# A nanobody against a helix of a GST N-terminal domain

A histidine sits midway along a helical stretch of the target, a GST N-terminal domain-containing protein from Atopobiaceae. Its ring can both form hydrogen bonds and lie against nonpolar side chains. The binder is a 112-residue nanobody, numbered sequentially rather than by an antibody scheme. All structures and outcomes here are computed predictions, and none comes from an assay.

Target sequence: MATANLELFFKPSCPYCHKVLSFMDANNIKLPLHDIEADEASRERLINEGGKRQVPCLFIDGTALYESNDIIEYLKKTFGASSTGEGEKDSSTSTGGSCTIGGGCSF

Starting binder: EVQLVESGGGLVQAGGSLRLSCVASGITIRTSLIAWYRQPPGNERDWVATIGSSLIFYADSVKGRFTVSRDNAKNTLYLQMNSLEPEDTATYYCWDIWNEIWGQGTLVTVSS

Predicted complex (target, then binder):
Amino acid sequence: MATANLELFFKPSCPYCHKVLSFMDANNIKLPLHDIEADEASRERLINEGGKRQVPCLFIDGTALYESNDIIEYLKKTFGASSTGEGEKDSSTSTGGSCTIGGGCSF
Amino acid sequence: EVQLVESGGGLVQAGGSLRLSCVASGITIRTSLIAWYRQPPGNERDWVATIGSSLIFYADSVKGRFTVSRDNAKNTLYLQMNSLEPEDTATYYCWDIWNEIWGQGTLVTVSS
């Protein structure tokens, strides 16, 4: 059970990507990172293999997981990270947030 | 109730400097993830910078000119804006990413 192959696709202008990255930093989680604004190959791979045109996107053995809060929950379970506060499944009507590859974010 | 209140906006000449404040209540700035956004007249909101407990991000258009910081004792976030250009004219907002709460904004006008 040591490792799924995890890769995080993000863009620097996305606050929901910042949410995931901040969580990873606070919990010392290190993964391959793919900046879709800096690297055209990463952008193309996300488009072709992700199924949605949005970030943040965590690839888990090649299968895409979207939405910042869902990604964070996966990482919590996978790395045994403690919640920095009480995450409530029903405290929010959203699974998190995302930004489109070429555009703005869903607020 | 979480509230964010921006202040410090005004009219400034190109090349000048201005410091914006974002005063928080209902949350603790030390452990928050807060972004600055700006909305130029007639345009969509653009991301400017984000500050977390240990990470800081800047948009390419403001790197080297803008600095975000915080004063935990005053529960206040700052945006120091230097070398201002007319293109920086916008209403500036702070936004709590975890709680998804926007401030009401403060207007910055940079004249040529």
């Amino acid at each position: 059970m040591a490792t799924a192959n995890l890769e995080l696709f993000f863009k620097p202008s996305c606050p929901y990507c910042h949410k995931v990255l901040s969580f990873m930093d606070a919990n010392n989680i290190k993964l391959p990172l793919h900046d879709i604004e800096a690297d055209e190959a990463s952008r193309e791979r996300l488009i072709n293999e992700g199924g949605k045109r949005q970030v943040p996107c965590l690839f888990i053995d090649g299968t895409a997981l979207y939405e910042s809060n869902d990604i964070i929950e996966y990482l919590k379970k996978t790395f045994g990270a403690s919640s920095t506060g009480e995450g409530e499944k029903d405290s929010s009507t959203s699974t998190g947030g995302s930004c489109t590859i070429g555009g703005g974010c869903s607020f | 109730e979480v509230q964010l209140v921006e202040s410090g906006g005004g009219l400034v000449q190109a090349g000048g400097s201005l410091r914006l404040s974002c005063v928080a209540s209902g949350i603790t700035i030390r452990t928050s993830l807060i972004a600055w956004y700006r909305q130029p007249p007639g345009n969509e909101r653009d991301w400017v910078a984000t500050i977390g407990s240990s990470l800081i991000f800047y948009a390419d258009s403001v790197k080297g000119r803008f600095t975000v910081s915080r004063d935990n004792a005053k529960n206040t976030l700052y945006l120091q804006m230097n070398s201002l250009e007319p293109e920086d004219t916008a209403t500036y907002y702070c936004w709590d990413i975890w709680n998804e709460i926007w401030g009401q904004g403060t207007l910055v006008t940079v004249s040529s």

The histidine is target H18, with P15, Y16, K19, L21, S22 and D25 nearby in helix and P12 and S13 in a loop. Each trial makes substitutions in the reference, the best binder so far, beginning with the starting design.

## The D25 edge and CDR3

Trial 1 makes L55M in CDR2, where the leucine rests against target L21 and D25. The substitution appears inconsequential for predicted binding, and the reference stays. Methionine reaches the same residues, so one medium-sized nonpolar side chain probably serves as well as the other.

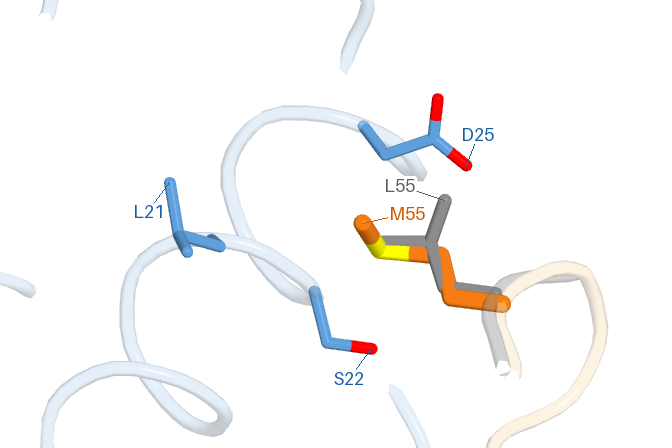
L55M beside target L21, S22 and D25, with the old side chain gray, the new one orange and target residues blue. Each close-up shows one of several predicted models, with close polar atoms joined by dashes; the discussion ignores those that don't recur across predictions.

Trial 2 makes R30S/I97V/W98D. Binder R30 in CDR1 has no steady contact, while in CDR3, I97 touches target P15 and K19, and W98 touches K19 and I72. With these substitutions, the binder is expected to bind more tightly, and it becomes the reference. The binder repositions: D98 forms a salt bridge with target K19, V97 meets P15 and Y16, and E100 gains a hydrogen bond to Y16. Binder L33 leaves target S22, and S30 makes no steady contact. Pairing a carboxylate with the lysine is a plausible source of the gain, though no substitution is isolated.

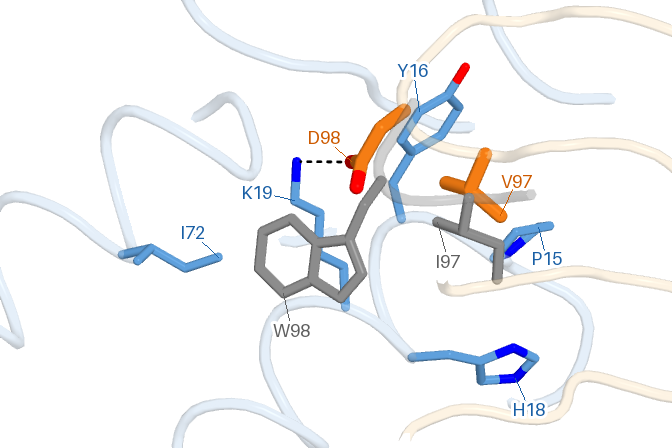
W98D and I97V with target P15, Y16, H18, K19 and I72.

## CDR2 around H18

Trial 3 makes F57L, replacing a ring that lies against target H18 and L21. The predicted effect on binding, judged against the reference, is a large reduction. The leucine keeps target L21 and reaches the target's L33, but loses H18. The binder moves, gaining hydrogen bonds from S53 and S54 to target D25, while its W47, Y37 and L33 lose H18, P15 and K19 respectively. A broad aromatic face seems necessary to seat the binder against the histidine.

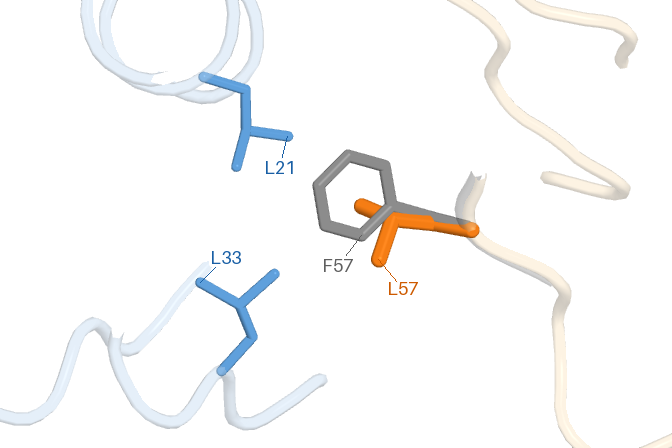
F57L with target L21 and L33, the old binder laid onto the new pose.

Trial 4 evaluates L33E/T50Y/F57S. Binder L33 touches target K19, T50 contacts and hydrogen-bonds to H18, and F57 spans H18 and L21. This binder is predicted to bind far more weakly than the reference. In an altered pose, Y50 touches H18 without the hydrogen bond, S57 only grazes it, and E33 hardly reaches K19 or S22. Binder V97 trades target P15 and Y16 for K19, and E100 loses its bond to Y16. Disturbing both partners of the histidine probably matters, but the blame cannot be divided.

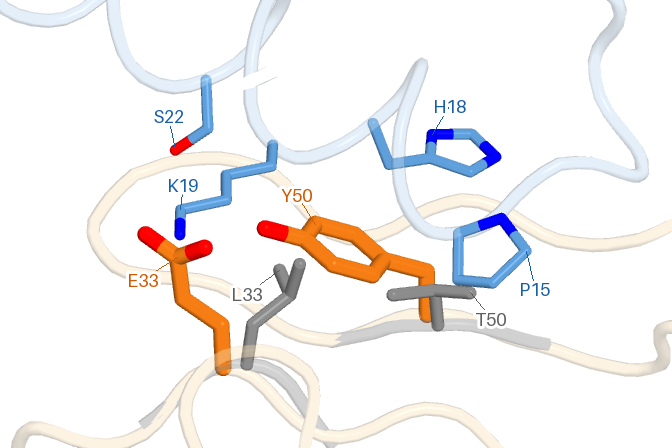
L33E and T50Y with target P15, H18, K19 and S22.

Trial 5 makes T50L alone, removing the threonine that hydrogen-bonds to target H18. Versus the reference, the variant is probably a far weaker binder. Leucine still touches H18 but cannot bond to it. The binder slides, so that F57 leaves H18 for target F10, Y37 leaves P15, L33 moves from K19 to S22, and S53 bonds to D25. Position 50 likely needs threonine's hydroxyl, its small size, or both.

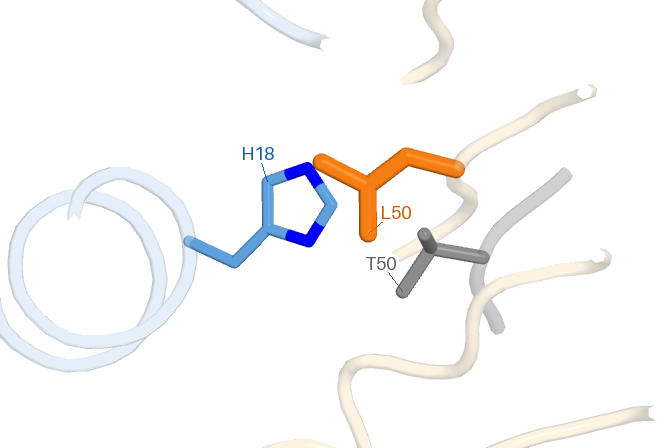
T50L beside target H18.

## The K19 and D25 flanks

Trial 6 makes L33S/L55Y/D98S. In the reference, binder L33 touches target K19, D98 forms a salt bridge with it, and L55 touches D25. The combination appears detrimental to predicted binding. Y55 keeps the D25 contact, but both serines merely brush K19. Leaving the lysine with little cover and no countercharge is the likeliest cause, although the tyrosine may contribute.

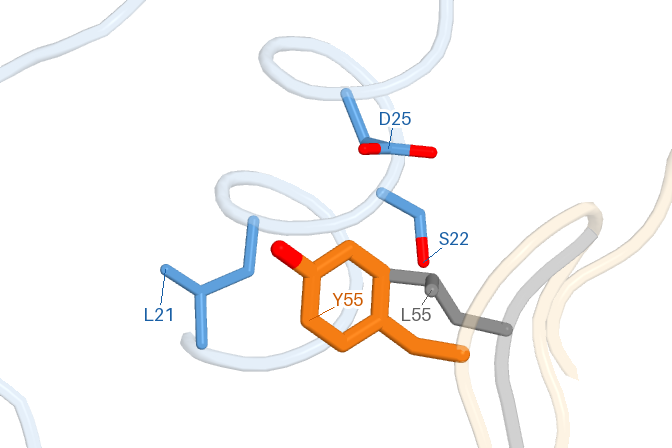
L55Y with target L21, S22 and D25.

Trial 7 makes S54K in CDR2, where the serine hydrogen-bonds to target D25. With S54K, the binder is expected to bind about as tightly, so the reference is kept. The lysine forms a salt bridge with D25. At the edge of the site, competition from water and the cost of ordering a long side chain may cancel the benefit of the charge.

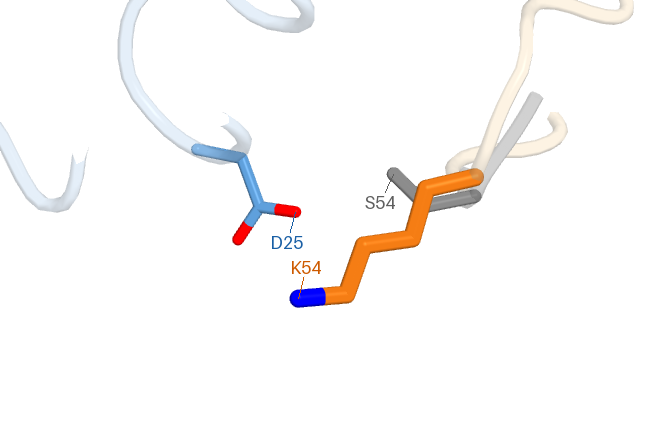
S54K beside target D25.

## The P15, Y16 and H18 face

Trial 8 makes T50Q/L55Y/V97E. Binder T50 bonds to target H18, L55 touches D25, and V97 sits against P15 and Y16. The computed effect on binding is a large reduction from the reference. The variant cannot be placed on the target reliably, so its contacts are unknown. Crowding at H18 or a charge against the proline could each be responsible.

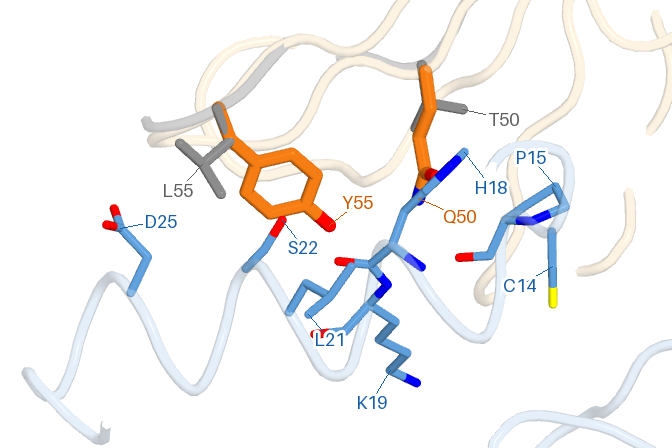
L55Y and T50Q laid onto the earlier pose, with target P15, H18, K19, L21, S22 and D25.

Trial 9 evaluates T50H, again at the hydrogen-bond partner of target H18. This binder is predicted to bind far more weakly than the reference, and its position is uncertain. Histidine can form hydrogen bonds, so that ability alone seems insufficient. Its ring may be too large for the space.

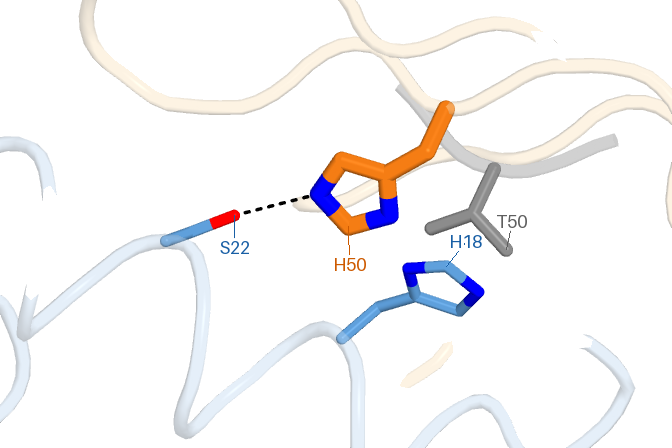
T50H with target H18 and S22.

Trial 10 makes T50Q alone, exchanging the hydroxyl at target H18 for a longer amide. Versus the reference, this variant is probably a much weaker binder, again without a dependable placement. T50Q is therefore enough to account for trial 8, which says little about its other substitutions. Every replacement tried at position 50 is larger than threonine, suggesting a tight space that suits a short polar group.

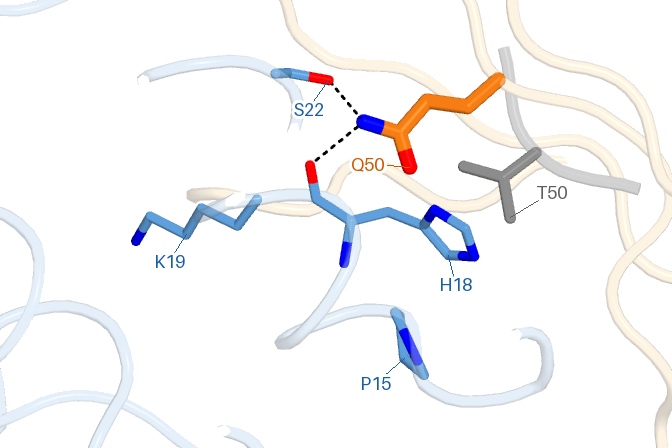
T50Q with target P15, H18, K19 and S22.

Trial 11 makes L55G/F57L/E100S. Binder L55 touches target D25, F57 lies against H18 and L21, and E100 bonds to Y16. The set appears strongly detrimental to predicted binding, and no trustworthy complex emerges. F57L is already very costly alone, so the effects of L55G and E100S cannot be read here.

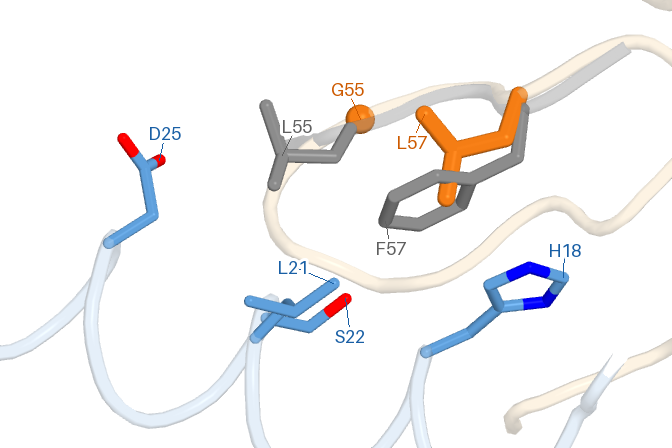
F57L and L55G laid onto the earlier pose, with target H18, L21, S22 and D25.

Trial 12 makes L55F/F57V/V97F, changing the binder's contacts with target D25, with H18 and L21, and with P15 and Y16, respectively. With these substitutions, the binder is expected to bind far less tightly, and its pose is unresolved. All three positions remain hydrophobic, so shape is the likely problem. Valine lacks the ring at 57, and phenylalanine may overfill the space at 97.

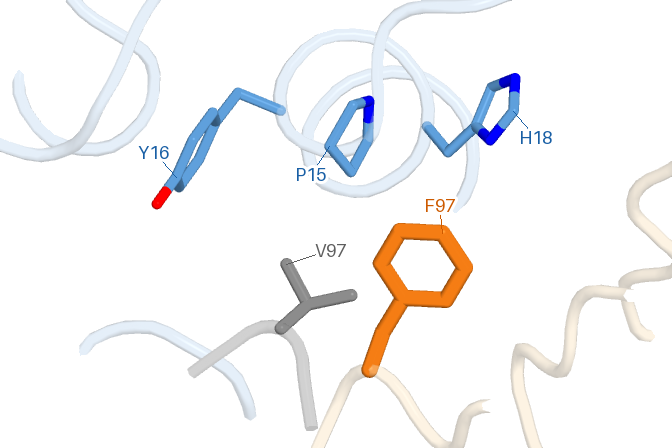
V97F with target P15, Y16 and H18.

Trial 13 makes L55Y/W95I/E100F. Binder L55 touches target D25, W95 in CDR3 covers P15, Y16 and F107, and E100 bonds to Y16. The predicted effect, judged against the reference, is a reduction in binding. Y55 turns toward target H18 and S22, I95 keeps only F107, and F100 meets S106 and F107. Contact with the target's C-terminal tail probably does not make up for what is lost at P15 and Y16, though the substitutions are not separated.

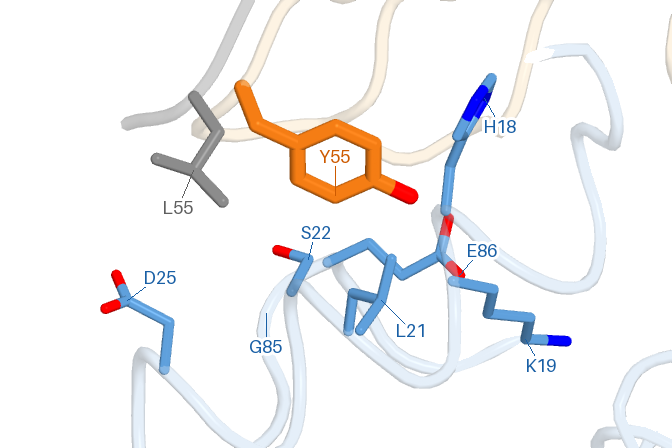
L55Y with target H18, K19, L21, S22 and D25 among the residues drawn.

## Around S22 and K19

Trial 14 evaluates G52T, at a CDR2 glycine with no steady target contact. This binder is predicted to bind more strongly than the reference and replaces it. T52 sits against target S22 and hydrogen-bonds to it. Binder S54 switches its hydrogen bond from D25 to S22, and L55 also gains S22. The threonine apparently fills a gap while giving the target's hydroxyl a partner.

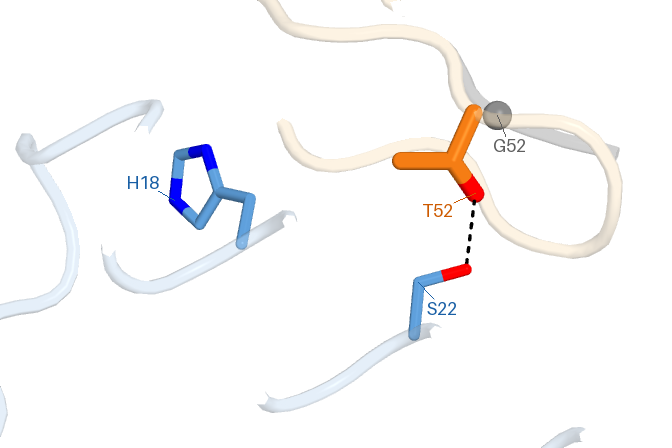
G52T with target H18 and S22.

Trial 15 makes T28S/S32A/D98M. Binder T28 and S32 in CDR1 have no steady contacts, while D98 pairs with target K19. Versus the reference, the variant is probably the weaker binder. M98 lies along K19 without a salt bridge, binder L55 loses S22, and the CDR1 positions remain uninvolved. The missing charge is the simplest explanation, though indirect effects on CDR1 are possible.

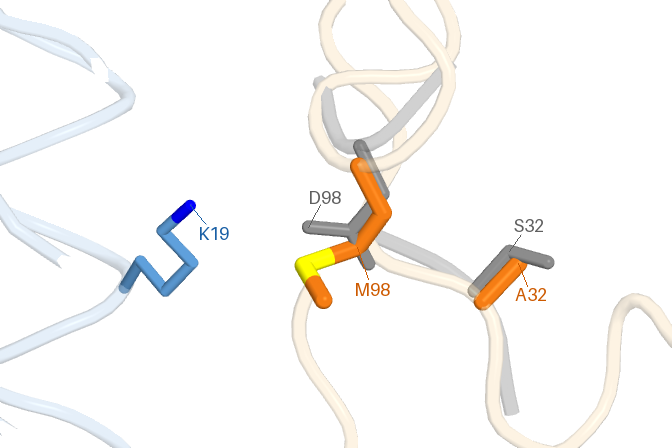
D98M and S32A with target K19.

Trial 16 makes S30R/L33N/S54G. Binder S30 has no steady contact, L33 touches target K19, and S54 bonds to S22. The combination appears beneficial to predicted binding and becomes the reference. N33 keeps the K19 contact, G54 barely reaches S22, and R30 makes no steady contact. Elsewhere, binder T52 gains target H18, and V97 and D98 settle against K19. The smaller side chains may allow a closer fit, but no single substitution can be credited.

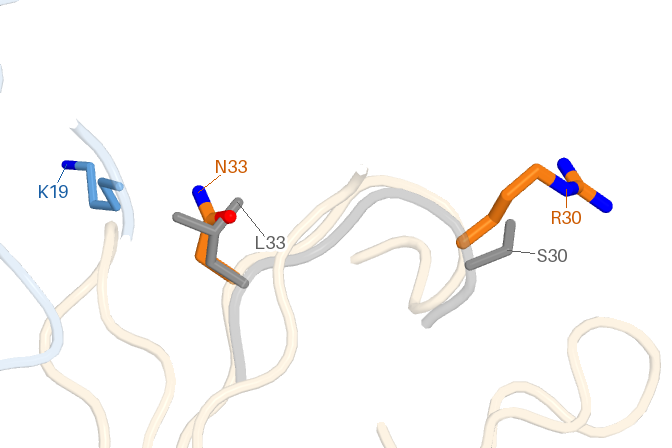
L33N and S30R with target K19.

Trial 17 makes R30S/N33L/D98Y. Binder R30 has no steady contact, N33 touches target K19, and D98 both touches it and forms the salt bridge. With these substitutions, the binder is expected to bind far less tightly. L33 and Y98 contact K19, but the salt bridge is gone, T52 loses H18 and V97 loses K19. Losing the aspartate again accompanies a decline, although the two reversions may share the cost.

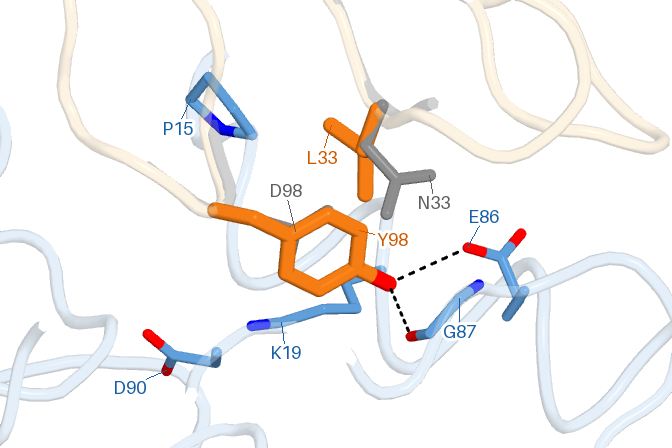
D98Y and N33L with target P15, K19, E86, G87 and D90, the old binder laid onto the new pose.

Trial 18 makes T52G, removing a side chain that touches target H18 and S22 and hydrogen-bonds to S22. The predicted effect on binding is a reduction from the reference. Glycine scarcely meets S22, and the binder shifts. Binder S53 bonds to the S22 backbone, and T28 and D98 reach target E88 and G87, while L55 loses S22 and D98 no longer lies snugly against K19. This reversal supports the inference that T52 helps hold CDR2 on the helix.

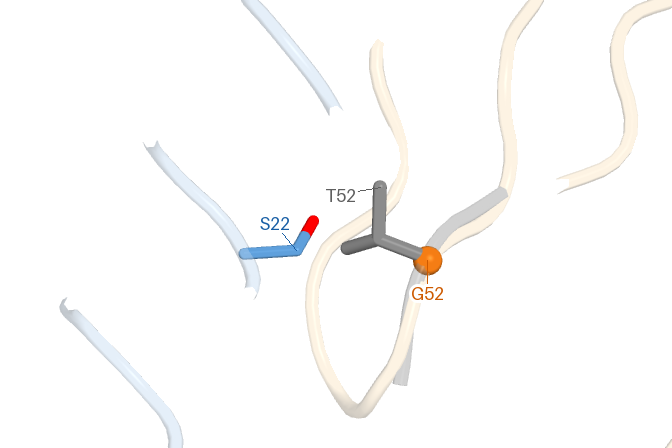
T52G with target S22, the old binder laid onto the new pose.

## The whole interface

The best design overall comes from trial 16 and differs from the start by L33N/G52T/S54G/I97V/W98D. It is predicted to bind far better than the starting binder, with a confidently modelled interface.

Final binder: EVQLVESGGGLVQAGGSLRLSCVASGITIRTSNIAWYRQPPGNERDWVATITSGLIFYADSVKGRFTVSRDNAKNTLYLQMNSLEPEDTATYYCWDVDNEIWGQGTLVTVSS

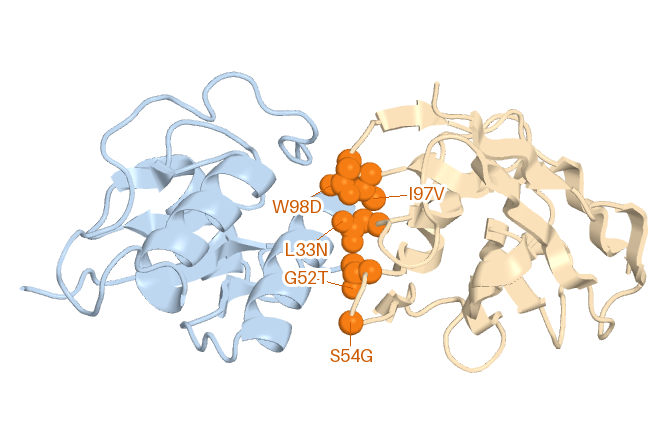
The final complex, with the target pale blue, the binder pale orange and the side chains that differ from the start as orange spheres.

The predictions favor a binder that surrounds target H18, with a small hydrogen-bonding threonine at 50, an aromatic ring at 57 that also reaches L21, and framework W47 alongside. They favor threonine at 52 to pair with target S22. Evidence from combined substitutions points to an acidic residue at 98 for target K19, with N33 nearby. Target P15 is covered by binder A35, Y37, W47, T50, W95 and a compact V97, while Y16 meets W95 and V97 and hydrogen-bonds to E100.

The D25 edge looks more tolerant, with little predicted change from methionine at 55 or lysine at 54. The predictions argue against enlarging position 50, removing the ring at 57, returning 52 to glycine, or leaving target K19 without a countercharge.